The target is the glucose-specific EIIA component of the PTS system from Buchnera aphidicola.

Target sequence: MNIKKQCILSPITGIVQNIYNIKNTVISQKKIIIHSNKKIIVSPCNGKIKNYSSKKIEFLIQSEYGAKILIKNKLFKKKHQKYTVVSMNKEFVSTCTGKILFVIHNANSNNEPIHILTTIKITCKKEISDPKKKLYKTQAGLTILAYI

Starting minibinder: MKKVLKKAELQEPRKEGDEYVVDIILYAEIDGKEKKKRLTLRSKKKDIIEKARSLHEMAEAMRNAGTDLDDVLDIVEEYVEAMGIDAKLEEIN

All structures and outcomes here are computed, not measured, with each edit judged by how a structure prediction model rates the interface.

## Variant 1: M83D

M83D is expected to hurt. Binder M83, on the second helix, lies against target V42, G98 and G141, whereas aspartate only grazes target L142. Glycines leave backbone exposed for a flexible, nonpolar side chain to cover, and a short, charged one is probably ill suited to the job. The starting sequence remains the working design.

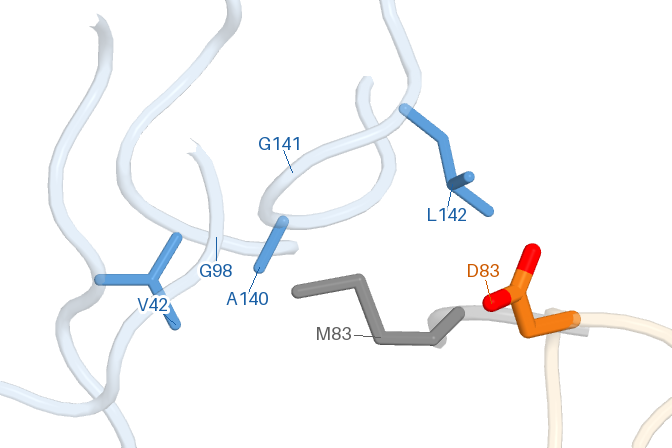
M83D near target V42, G98, G141 and L142, with the old side chain in gray, the new one in orange and the target in blue. These views use one predicted model apiece and draw its polar contacts as dashes; the discussion ignores those that don't recur across predictions.

## Variant 2: I75Y+Y79D+A82F

With I75Y+Y79D+A82F, the binder is far less likely to bind, by the model, which can no longer place it with confidence. In the working design, binder I75 rests on target K39, I40 and V103, while binder Y79 covers target I40 and I100 and hydrogen-bonds to the G98 backbone. Binder A82 sits at the margin. Trading a ring for a charge while enlarging its neighbors plausibly disrupts this face of the second helix, but no single edit can be blamed.

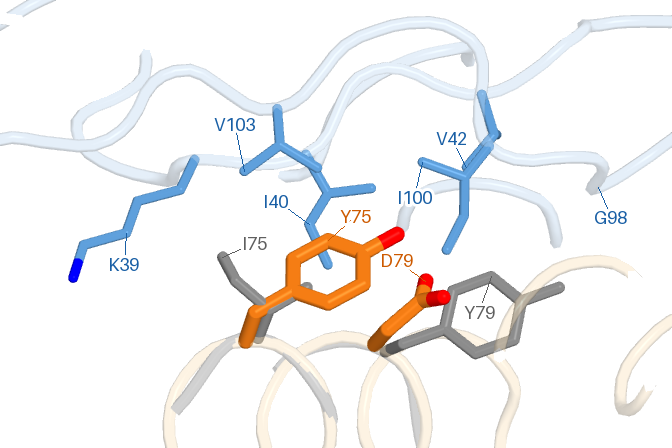
I75Y and Y79D, laid onto the earlier pose, with target K39, I40, G98, I100 and V103.

## Variant 3: L55W+M58Y+T67Q

The model expects L55W+M58Y+T67Q to hurt a great deal. On the binder's first helix, position 55 hardly reaches target I100 either way. Tyrosine at 58 keeps methionine's contacts with target V86 and V103, exchanges I100 for M88, and hydrogen-bonds to H105. Glutamine at loop position 67 largely lets go of that histidine. Binder E57, M62 and D71 also lose interactions, suggesting that the larger side chains unsettle their surroundings.

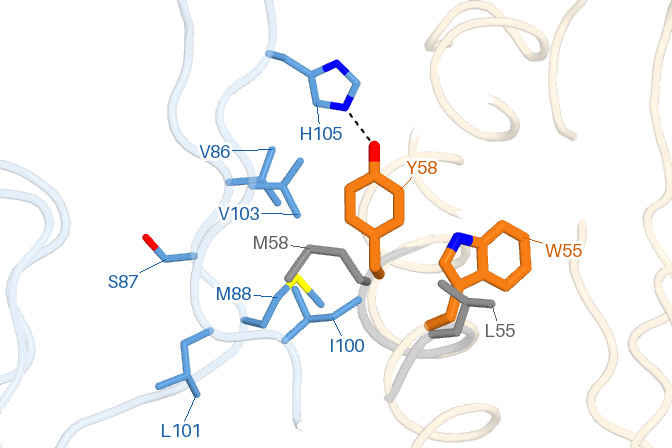
M58Y and L55W with target V86, M88, I100, V103 and H105.

## Variant 4: E57V

E57V alone makes binding much less likely, by the model. Binder E57, on the first helix, leans on target M88 and forms a salt bridge with target K99. Valine is short and uncharged, and makes no lasting contact with either. The lost interactions are a reasonable explanation, though valine's poor fit in helices may contribute.

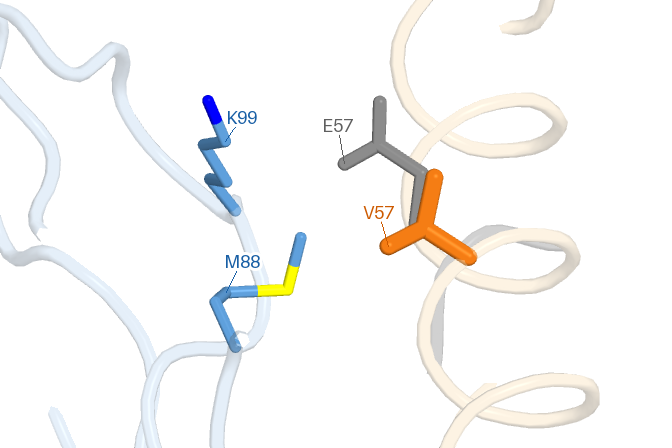
E57V with target M88 and K99.

## Variant 5: A82F

Tried by itself, A82F is expected to hurt. Binder A82 only brushes target T13, Q139, A140 and L142, while phenylalanine settles against target I40, V42 and A140. Elsewhere, binder D71 loses its hydrogen bond to target H105. The added nonpolar contact looks attractive, so the result is hard to read from contacts alone. The ring may shift how the second helix sits.

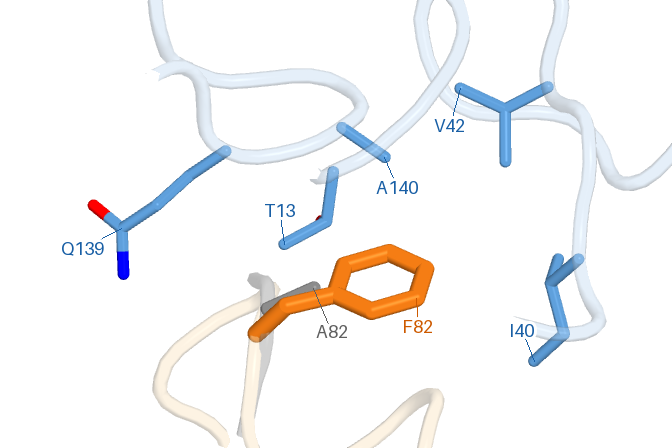
A82F with target T13, I40, V42, Q139 and A140.

## Variant 6: I75V

I75V leaves the predicted chance of binding about where it was. The smaller side chain still meets target I40 and V103 but gives up K39, which now forms a salt bridge with binder D74. The full length of isoleucine appears unnecessary here. With no clear gain, the edit is not kept.

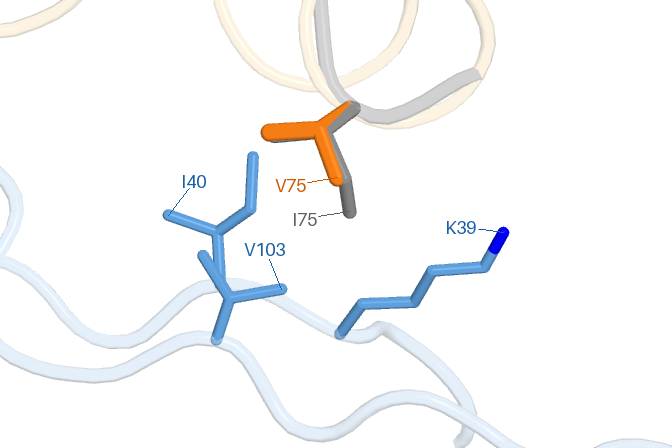
I75V with target K39, I40 and V103.

## Variant 7: E50A+I75A+G84K

The binder carrying E50A+I75A+G84K is more likely to bind, by the model, and becomes the working design. Binder position 50, on the first helix, loses a faint contact with target C96. Alanine at 75 keeps target K39 but leaves I40 and V103. In the loop after the second helix, lysine at 84 lies along target L142, which glycine scarcely reached.

Binder A61 also replaces E57 against target M88, and binder M83 leaves target G98. Lysine's long carbon stem may add useful packing, or the smaller residue at 75 may let the helix settle differently. These edits arrive together, so the credit cannot be divided.

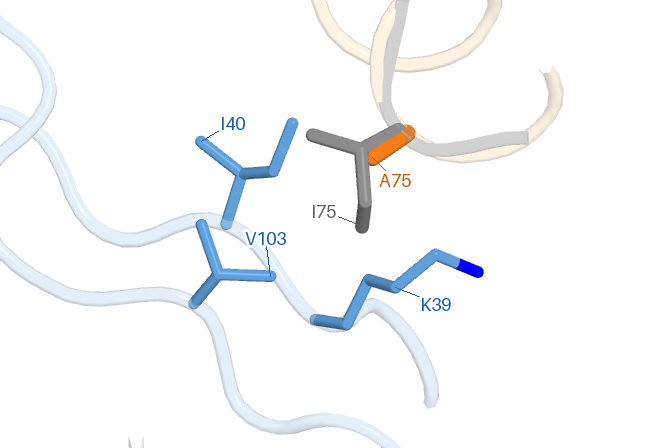
I75A with target K39, I40 and V103.

## Variant 8: V4I+A50E+K84Q

V4I+A50E+K84Q is expected to make little difference. Binder positions 4, on the first strand, and 50 have no persistent target contact before or after. Glutamine at 84 stays against target L142 and adds a hydrogen bond to target Q139. Unless the effects cancel, neither alanine at 50 nor a positive charge at 84 seems essential. The working design stays as it is.

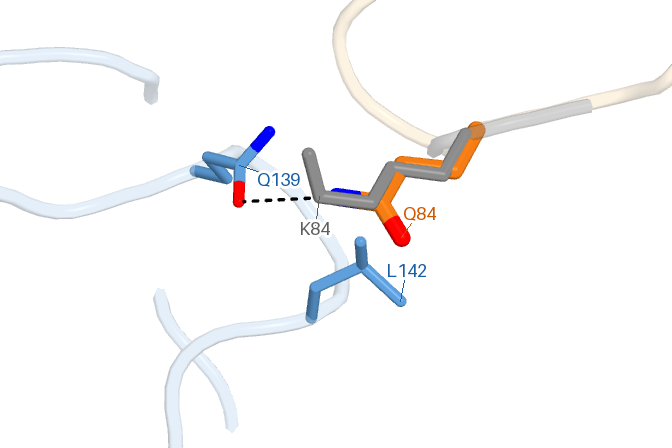
K84Q with target Q139 and L142.

## Variant 9: A65Y

By the model, A65Y is about as likely to bind as the working design. Binder A65, on the first helix, just reaches target V86, and tyrosine spreads over target T84 and V86. This edge of the interface seems to have room for a ring without rewarding it, and alanine is retained.

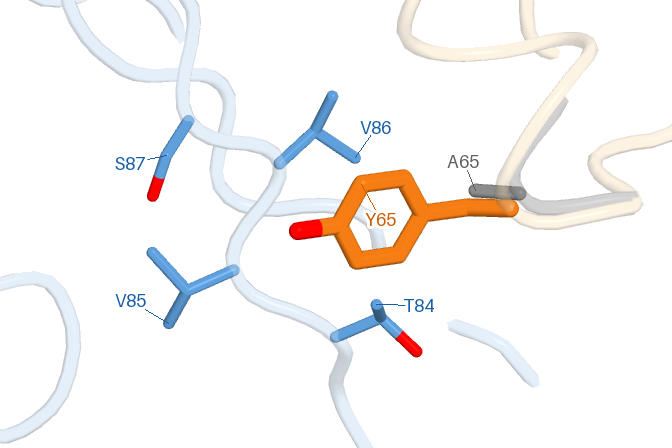
A65Y with target T84, V85, V86 and S87.

## Variant 10: A82V

A82V is expected to hurt severely. Valine presses on target A140, where alanine made only light contact, and binder Y79 loses the contact it has with target V42 in the working design. Both larger residues tried alone at 82 have now fared poorly, suggesting that this spot prefers alanine. Size cannot be the whole explanation for so large a drop, and valine's branching close to the backbone may also strain the helix.

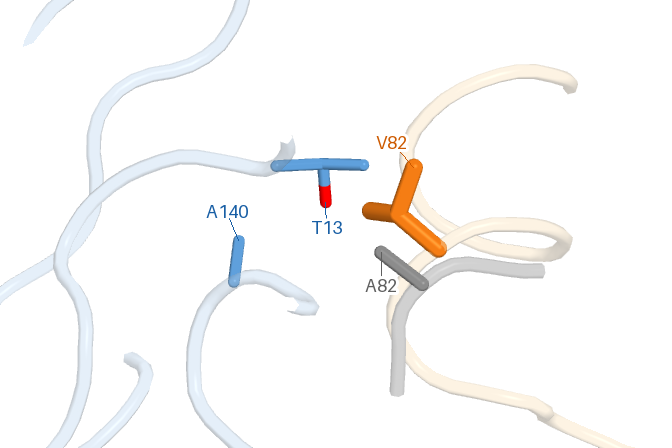
A82V with target T13 and A140.

## Variant 11: D47Q+S54Q+M83Q

D47Q+S54Q+M83Q leaves the binder far less likely to bind, by the model. Binder position 47 stays clear of the target. Glutamine at 54, on the first helix, preserves serine's hydrogen bond to the target I100 backbone but packs against K99 instead of I100. Glutamine at 83 swaps methionine's contact with target G141 for a hydrogen bond to the A140 backbone.

Binder M58 gains target I40, but binder Y79 loses both target V42 and its bond to the G98 backbone. As with M83D, a polar residue at 83 accompanies a setback, although the other edits could share responsibility.

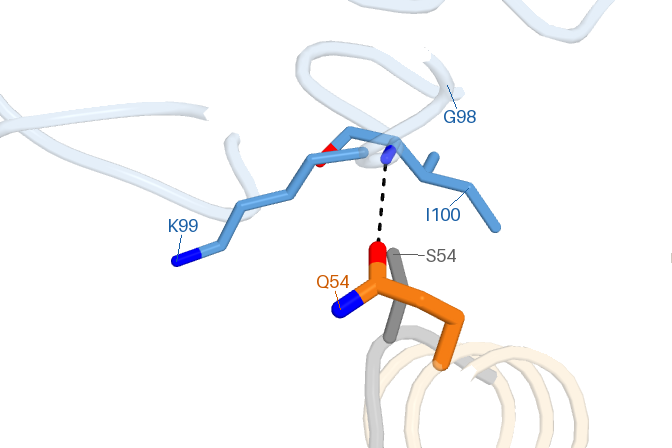
S54Q with target G98, K99 and I100.

## Variant 12: K84R

The model expects K84R neither to help nor to hurt. Like glutamine, arginine keeps the contact with target L142 and hydrogen-bonds to target Q139. That bond again brings no evident benefit, perhaps because water serves such exposed groups equally well. Lysine stays in the working design.

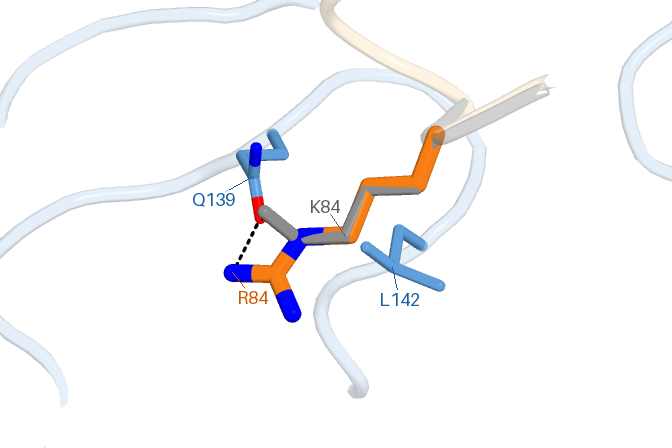
K84R with target Q139 and L142.

## Variant 13: M62L+E78K+Y79R

Binding is much less likely, by the model, with M62L+E78K+Y79R, and no reliable bound arrangement emerges. In the working design, binder M62 covers target V86 and V103. Binder E78 lies along target K38, K39 and I40, hydrogen-bonding to the backbone of the last two, and binder Y79 sits on target I40, V42 and I100. New positive charges beside the target's lysines and nonpolar patch are plausible culprits, but the leucine's effect cannot be separated from theirs.

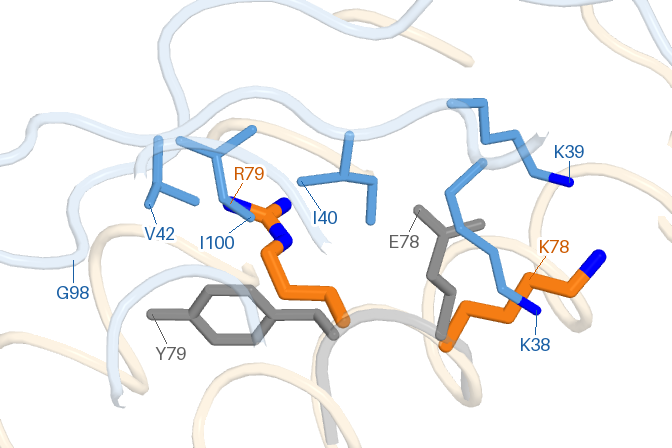
Y79R and E78K, laid onto the earlier pose, with target K38, K39, I40, V42, G98 and I100.

## Variant 14: D71L

D71L has no appreciable effect on predicted binding and is not carried forward. Binder D71, on the second helix, touches and hydrogen-bonds to target H105, while leucine meets target S109 instead. Binder E78 gains a salt bridge with target K39. The bond to the histidine is apparently dispensable, or at least easily compensated.

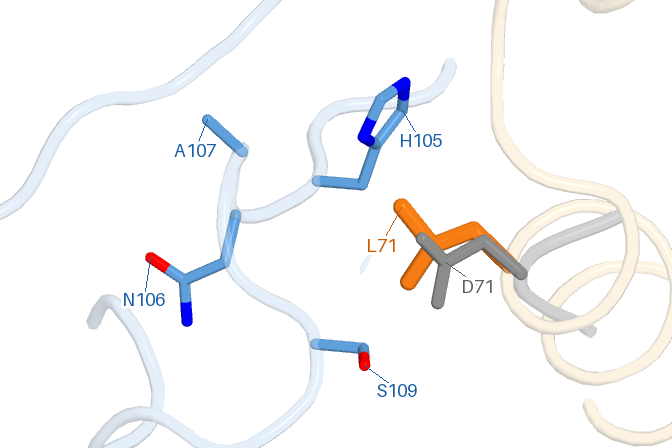
D71L with target H105, N106, A107 and S109.

## Variant 15: A75S+E78A+K84Y

A75S+E78A+K84Y is expected to do considerable harm. Serine at binder position 75 hydrogen-bonds to target K39, and tyrosine at 84 lies against target Q139 and L142, hydrogen-bonding to the former. Alanine at 78, however, loses glutamate's bonds to the target K39 and I40 backbone and hardly contacts either residue. Binder Y79 also slips off target I40. Since 75 and 84 have tolerated other substitutions, losing E78 is the likeliest cause, though it is not tested alone.

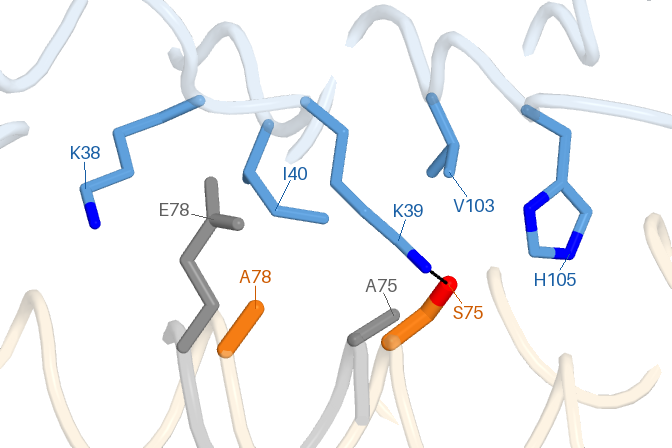
E78A and A75S with target K38, K39 and I40.

## Variant 16: T67I

T67I is expected to help, and it joins the working design. In the loop between the binder's helices, both threonine and isoleucine rest on target H105, but isoleucine offers the ring a larger, wholly nonpolar surface. Binder D71 loses its hydrogen bond to H105, and binder E78 gains a salt bridge with target K39. Both changes also occurred with D71L without benefit, so better packing on the histidine is the more plausible explanation.

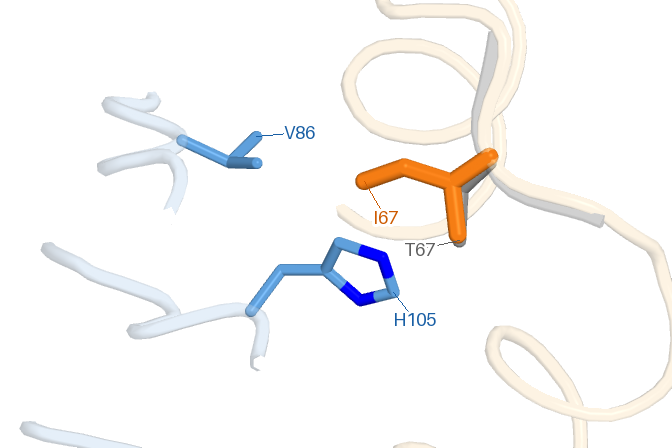
T67I with target V86 and H105.

## The resulting design

The best design carries E50A+T67I+I75A+G84K. By the model, it is far more likely to bind than the starting sequence, and its interface is predicted with confidence.

Final sequence: MKKVLKKAELQEPRKEGDEYVVDIILYAEIDGKEKKKRLTLRSKKKDIIAKARSLHEMAEAMRNAGIDLDDVLDAVEEYVEAMKIDAKLEEIN

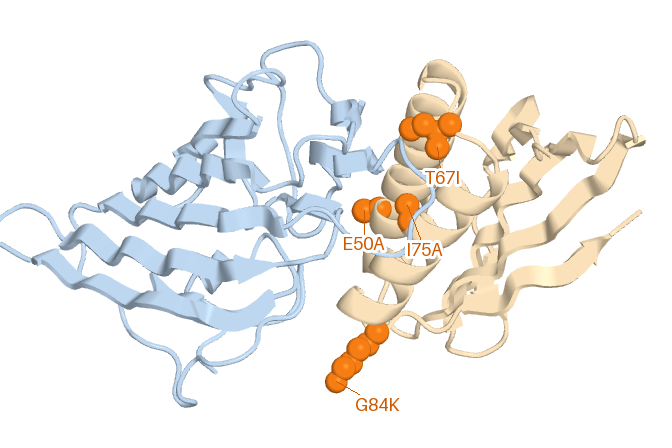
The final complex, with the target in pale blue, the binder in pale orange and the side chains that differ from the start as orange spheres.

The predictions favor nonpolar cover for target I40, V42, V86, I100 and V103, supplied by binder M58, M62 and Y79, with binder A61 against target M88. Around this core, binder side chains hydrogen-bond to the target's backbone: S54 to I100, Y79 to G98, and E78 to K39 and I40. Glutamate at 78 also complements the charge of target K39. Support for these residues comes from contacts and combined edits, so their individual importance is uncertain.

Single edits point more directly to isoleucine at binder position 67, against target H105, alanine at 82, and methionine over aspartate at 83, beside target G141. They also favor glutamate over valine at 57, although E57 is not among the final design's main contacts. Binder position 75 can be small, 65 and 71 tolerate change, and 84 accepts lysine, arginine or glutamine along target L142.

The predictions argue against enlarging binder position 82, making 83 polar, giving up E78 or putting a charge in place of Y79. Extra contacts at the rim are not enough to improve predicted binding, especially when they come with a loss of the central packing and backbone hydrogen bonds.